# Designing a minibinder against a nuclease-like protein

How do you grip a surface where arginines, acidic groups and exposed aromatic rings sit side by side, mostly on loops? A charge that suits one residue may repel its neighbour, and burying either means stripping away water. That is the problem posed by our target, a nuclease-like protein from Hyphomicrobiales.

Here is the target: MILAAFLALLLATPAAAQERIHALDGDTIAVGRERIRIIGLDAPETFDARCPAEKRLGDRATAAMRQMVAQGVSIERAGAKDRYRRTLARVHFRGRDVADIMIERGLAMPYDCLAGYCPRRIDWCAKLGG

And here is the starting binder, a helical protein of 79 residues: DEDDYDFEELLKEAERLLENKKFEKFVKLLAKTKDSEFRKALLEEAFFELDDEDIEKLKKYYRKYFGGKFSSFDDSFRQ

Predicted complex (target, then binder):
Amino acid sequence: MILAAFLALLLATPAAAQERIHALDGDTIAVGRERIRIIGLDAPETFDARCPAEKRLGDRATAAMRQMVAQGVSIERAGAKDRYRRTLARVHFRGRDVADIMIERGLAMPYDCLAGYCPRRIDWCAKLGG
Amino acid sequence: DEDDYDFEELLKEAERLLENKKFEKFVKLLAKTKDSEFRKALLEEAFFELDDEDIEKLKKYYRKYFGGKFSSFDDSFRQ
């Protein structure tokens, strides 16, 4: 009789509320309320796209990021935030840097700050012809 | 960088408006915000704070005030 009570306690699993990871756009993801700016790429805008071509490519970039996030990613935080309070991080999908995957797929361009200097963001509308 | 030093004040006001469901005033705040990354950050804050019903109310004011801008806001936040 007493042994059954101990077995029930050993089968209790922790009820952990896992913070949801989701894509906000092609270079930004969220972990709960934490916004993460992915290092190494610039993706076309979706919300604030300046032309239809940018919106179309930005939507594709967002969908690709969403698929990788849904299958699982690991996040390597750099320990800094940008001026918009986003955490800077590298993100990996199946051992690969997501920035590299996105660039190979034509969904983003390389974007790297060197010694604190950041280049101008890509003008996607000029690049894509409108 | 005169406009950038106000981001914390801007975010604080946006959070207050969203908490009190002042969606039209929130949209007016977006219209007065010149920096596109600040506007994007404010809209992302709305996504974190509001349920789907309130997001639909916010979108009605956004369309009324801004018109048919190119946007995937709904698609990005409807996961």

Every structure and binding outcome here comes from computed models of the complex, with nothing measured. At the start, binder helix 3 supplies much of the interface. Each mutant is built on, and compared with, the best design so far, which we call the template.

1. We begin in helix 3 with F38H and K40D, which are expected to hurt binding. The template's Phe38 rests against target Tyr84, and its Lys40 pairs with target Asp25 and Glu45. An aspartate could repel those acids, but the mutant cannot be placed reliably, so that explanation is tentative.

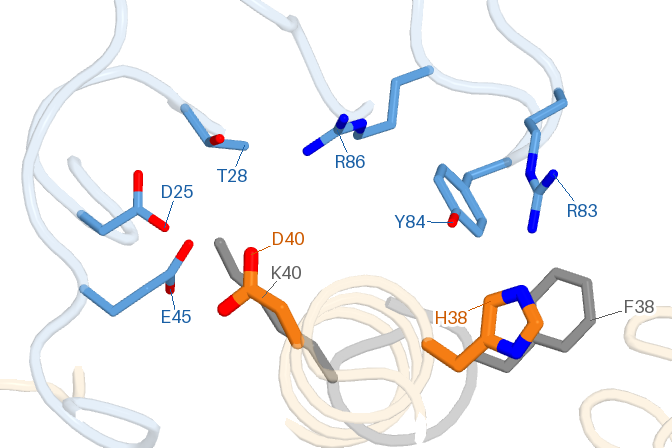
K40D and F38H near target Asp25, Glu45 and Tyr84, with old side chains gray, new ones orange and target residues blue. Each close-up shows one of several predicted models, with close polar atoms joined by dashes; a bond that most other predictions lack is treated as absent in the text.

2. With S36R and F70Y, predicted affinity increases. In helix 3, Ser36 only grazes target Asp48, whereas arginine hydrogen-bonds to that residue's backbone, lies along target Glu45 and Arg50, and pairs with Glu54. The binder's loop residue Tyr70 newly reaches target Arg50, Cys51 and Pro52. Either swap could be responsible, and both enter the template.

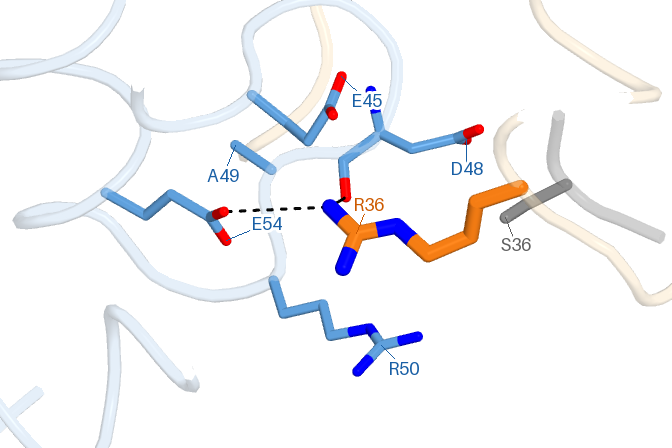
S36R beside target Glu45, Asp48, Arg50 and Glu54.

3. Together, K25E, E37D and E49M are predicted to impair binding. Binder position 25 has no lasting contact either way. In helix 3, the shorter Asp37 keeps target Arg121 but loses Arg86, and Met49 gives up the salt bridge to target Arg33. Lost charge pairing is the likely cost.

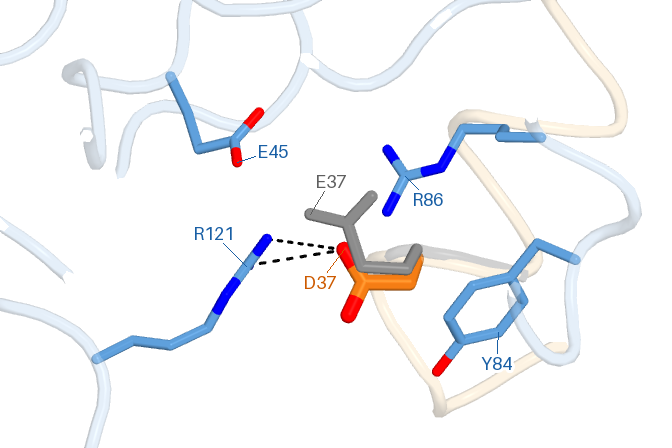
E37D among target Glu45, Tyr84, Arg86 and Arg121.

4. Next come D4S and E44K, and predicted affinity decreases sharply. The template's Asp4, in helix 1, pairs with target Arg83, and its Glu44, in helix 3, with target Arg35. Lysine would presumably face a like charge, though no trustworthy arrangement of this complex emerges.

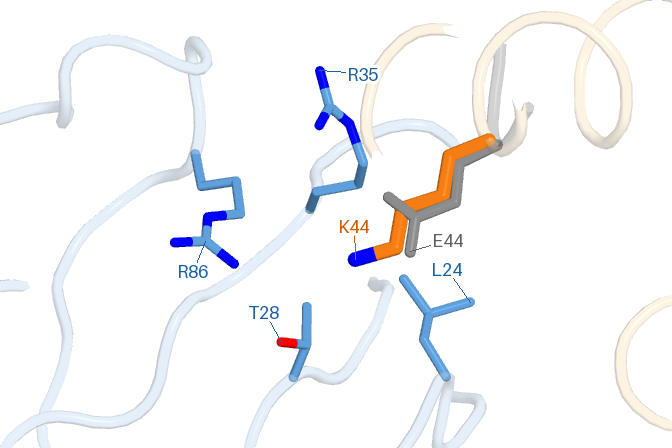
E44K, overlaid on the template's pose, near target Leu24, Arg35 and Arg86.

5. R36S with E49M is expected to hurt. Serine surrenders the hold around target Asp48 and Arg50, and methionine again abandons target Arg33. Both mutants carrying E49M fare worse, but neither tests it alone.

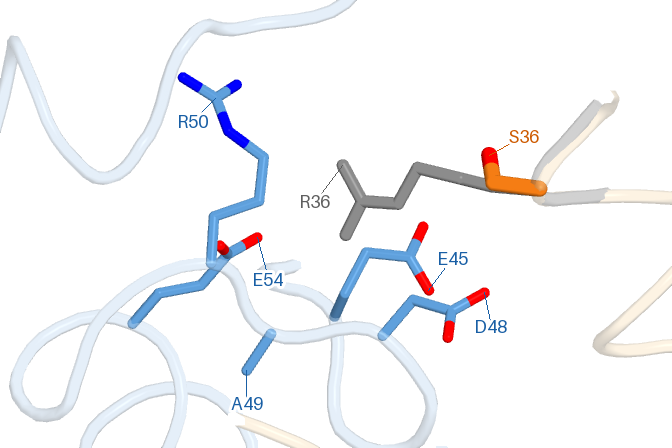
R36S with target Glu45, Asp48, Arg50 and Glu54.

6. The swaps F48V, Y62F and S71L are predicted to improve binding. In helix 3, the smaller Val48 stays against target Arg33 and Arg35 but leaves Ala30. Phe62, in helix 4, settles onto target Phe47, while Leu71, in helix 5, forfeits a hydrogen bond to that residue's backbone. Better ring contact may outweigh the losses, although the cause is unclear. We keep all three.

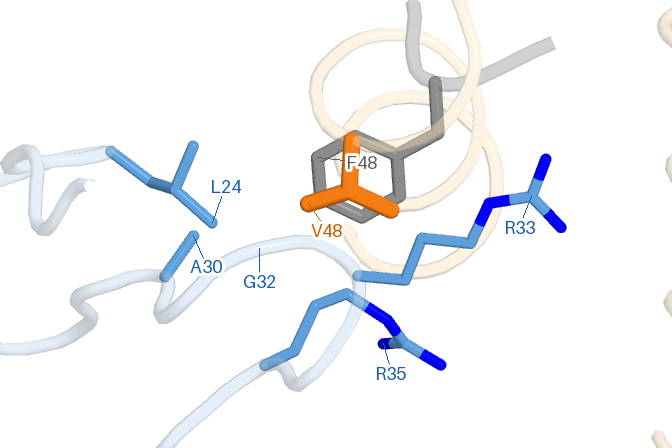
F48V facing target Ala30, Arg33 and Arg35.

7. R36K and F47L leave predicted affinity about the same. Lysine preserves the hydrogen bond to the backbone of target Asp48, though not the salt bridge, and binder Leu47 makes fuller contact with target Leu24. These small changes may cancel, and the template stands.

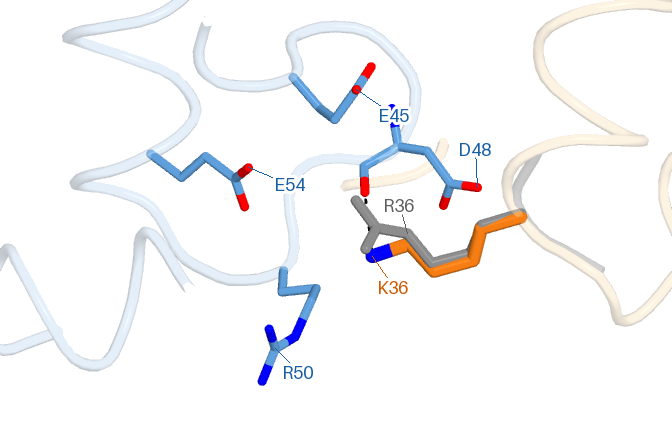
R36K alongside target Asp48 and Arg50.

8. Now take L11F and E44W: predicted affinity increases. In helix 1, Phe11 touches target Tyr84 as well as Arg85. Binder Glu44 pairs with target Arg35 and Arg86 but sits near the acidic Asp25. As the binder shifts, its replacement, tryptophan, spreads over target Leu24, Ala30, Arg33 and Arg35 and hydrogen-bonds to the Arg33 backbone. Arginine offers a flat face and a hydrocarbon stem as well as a charge, which may explain why a broad ring suits this patch. Both swaps carry forward.

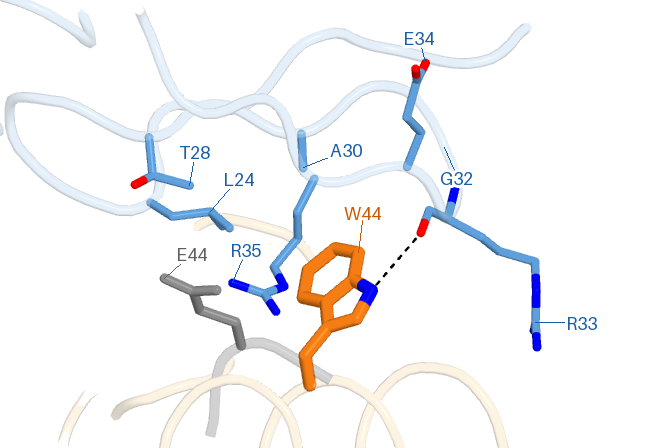
E44W against target Leu24, Ala30, Arg33 and Arg35.

9. Restoring two starting residues, with R36S and W44E, is predicted to impair binding. Ser36 hardly reaches target Asp48. Glu44 recovers its salt bridge to target Arg35, but loses Ala30 and Arg33 and again lies near Asp25. The binder shifts, and the regained pair apparently cannot repay the combined losses.

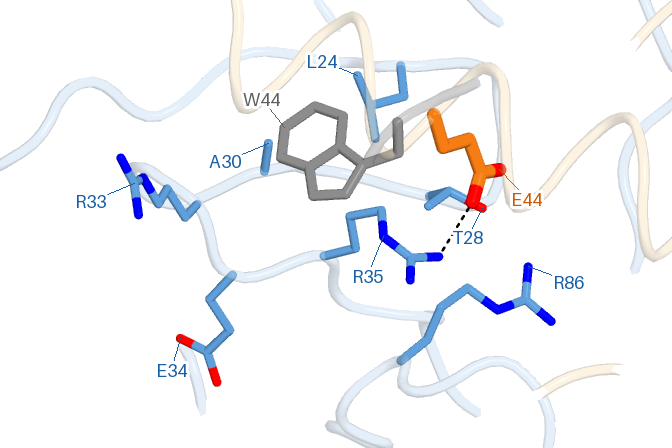
W44E near target Leu24, Ala30, Arg33 and Arg35.

10. For E45A with F73Y, predicted affinity decreases. Alanine removes a helix 3 salt bridge to target Arg85, and in helix 5, Tyr73 only brushes target Phe47, where phenylalanine sits snugly. The binder also moves, so the blame is hard to divide.

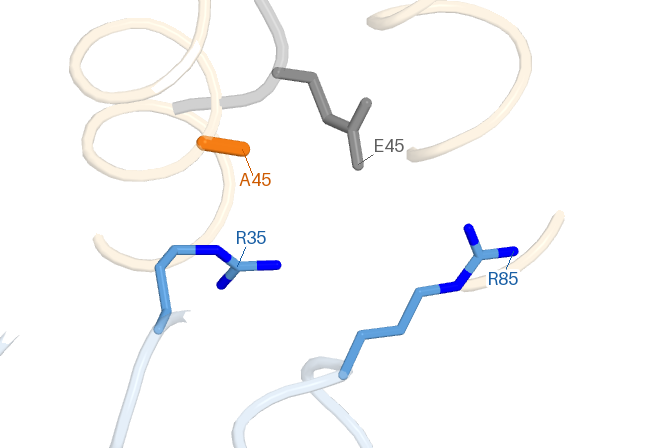
E45A with target Arg35 and Arg85.

11. The mutant carrying E15D, E45G and F73L is expected to hurt binding. Asp15, in helix 1, still pairs with target Arg85, but Gly45 cannot, and Leu73 lets go of target Phe47. The same two positions lose contact as in the previous mutant, and glycine may also loosen helix 3.

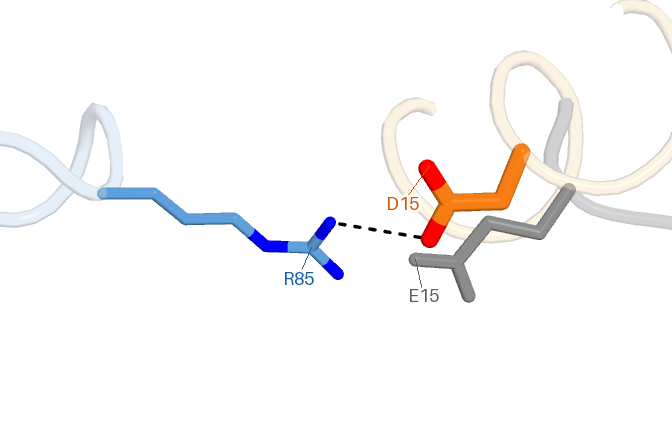
E15D beside target Arg85.

12. F11D and Q79F are predicted to impair binding. At the binder's tail, Phe79 finds target His22, but Asp11 loses the ring's contacts with target Tyr84 and Arg85. Notice that an acid introduced near an arginine need not form a salt bridge.

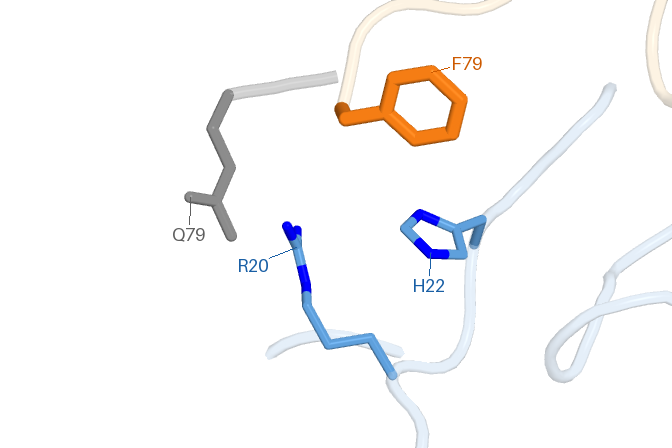
Q79F near target Arg20 and His22, with the old binder overlaid on the new pose.

13. With R36K, D52L and F77P, predicted affinity decreases. Lys36 retains the hydrogen bond to target Asp48, and binder position 52 stays off the interface. Pro77 largely loses the ring's contacts with target His22 and Leu24 and may distort helix 5. Since R36K is tolerated in mutant 7, proline is the likeliest culprit.

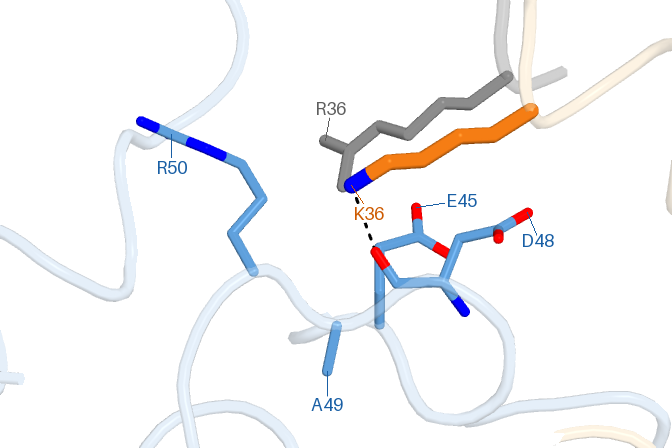
R36K among target Glu45, Asp48 and Arg50.

14. F38L, A41E and V48E, all in helix 3, are expected to hurt. Leu38 still meets target Tyr84, and both new glutamates pair with target Arg35, which looks attractive. However, binder Trp44 loses its hold on target Ala30 and Arg33, suggesting that the added salt bridges come at the ring's expense.

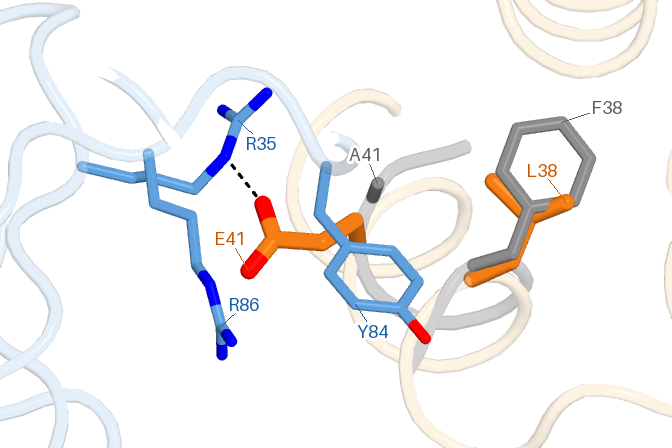
A41E and F38L with target Arg35, Tyr84 and Arg86.

15. Make the swaps E45R and E49Q, and predicted affinity decreases steeply. Their salt bridges from helix 3 to target Arg85 and Arg33 vanish, neither new side chain finds a stable partner, and the binder shifts. This arginine-rich stretch seems to call for acids at these positions.

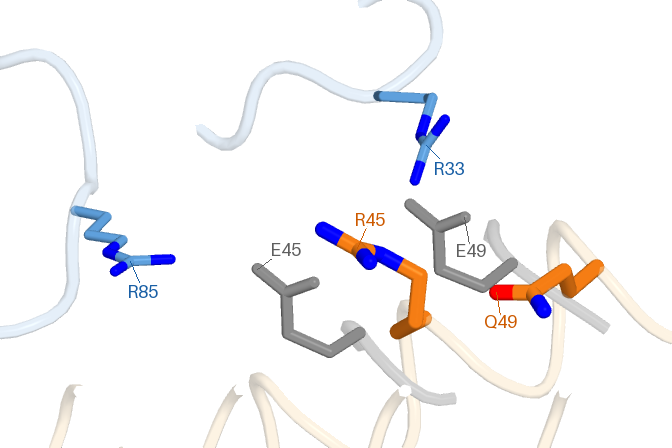
E45R and E49Q with target Arg33 and Arg85.

16. D1N plus S76D is expected to help. Binder position 1 has no lasting contact before or after. In helix 5, position 76 trades a backbone hydrogen bond with target His22 for contact with target Phe47, which binder Lys40 and Leu43 now also touch. The gain may reflect closer packing around that ring, since Asp76 forms no salt bridge. This becomes the template.

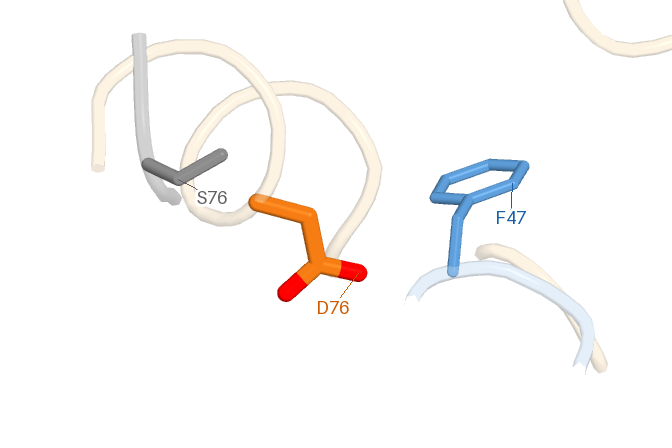
S76D beside target Phe47, with the old binder overlaid on the new pose.

17. W44E combined with F47L is predicted to impair binding severely. Binder Leu47 gains target Leu24, but Glu44 drops target Ala30 and Arg33 and approaches the like charge of Asp25. F47L is tolerated in mutant 7, so suspicion falls mainly on losing tryptophan.

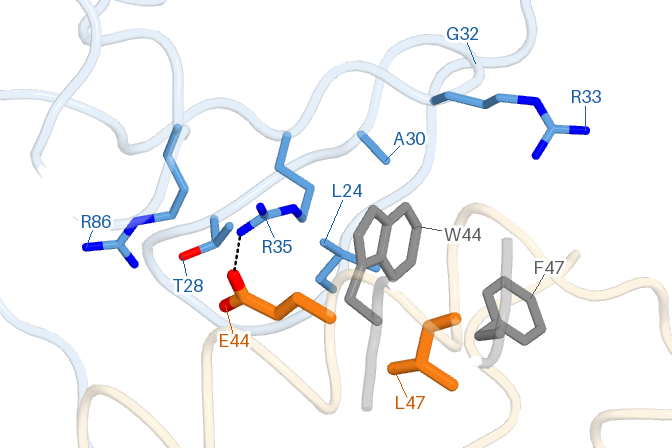
W44E and F47L near target Leu24, Ala30, Arg33 and Arg35.

The best design overall is therefore mutant 16, carrying D1N, L11F, S36R, E44W, F48V, Y62F, F70Y, S71L and S76D. Its interface is modelled with confidence, and its predicted binding is far better than at the start.

Here is its sequence: NEDDYDFEELFKEAERLLENKKFEKFVKLLAKTKDREFRKALLWEAFVELDDEDIEKLKKYFRKYFGGKYLSFDDDFRQ

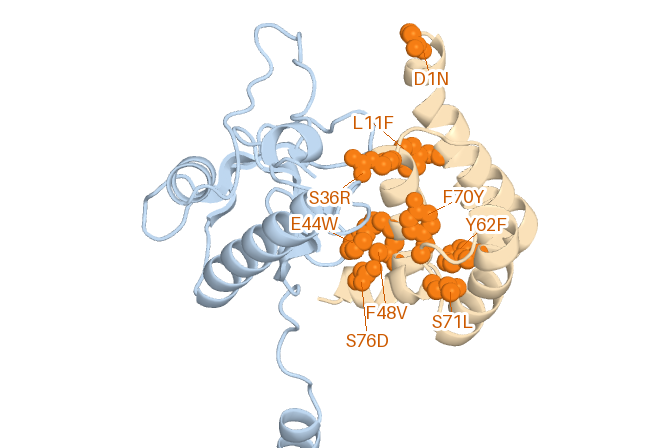
The whole final complex, with the target pale blue, the binder pale orange and side chains changed from the start as orange spheres.

So what does this target want? Because the swaps come in groups, each position's role is an inference. In helix 3, the predictions favor tryptophan at binder position 44, covering target Leu24, Ala30, Arg33 and Arg35. They favor long, positive side chains at 36, reaching the backbone of target Asp48, and at 40, facing target Asp25 and Glu45. Aromatic rings at binder positions 7, 11 and 38 gather around target Tyr84, and those at 70, 73 and 77 around target Phe47. Binder acids meet the target's arginines: Asp4 with Arg83, Glu15 and Glu45 with Arg85, Glu37 with Arg86 and Arg121, and Glu49 with Arg33.

The predictions disfavor removing or reversing those charges, giving up the ring contacts, putting glycine or proline in the contacting helices, and adding salt bridges that unseat the tryptophan.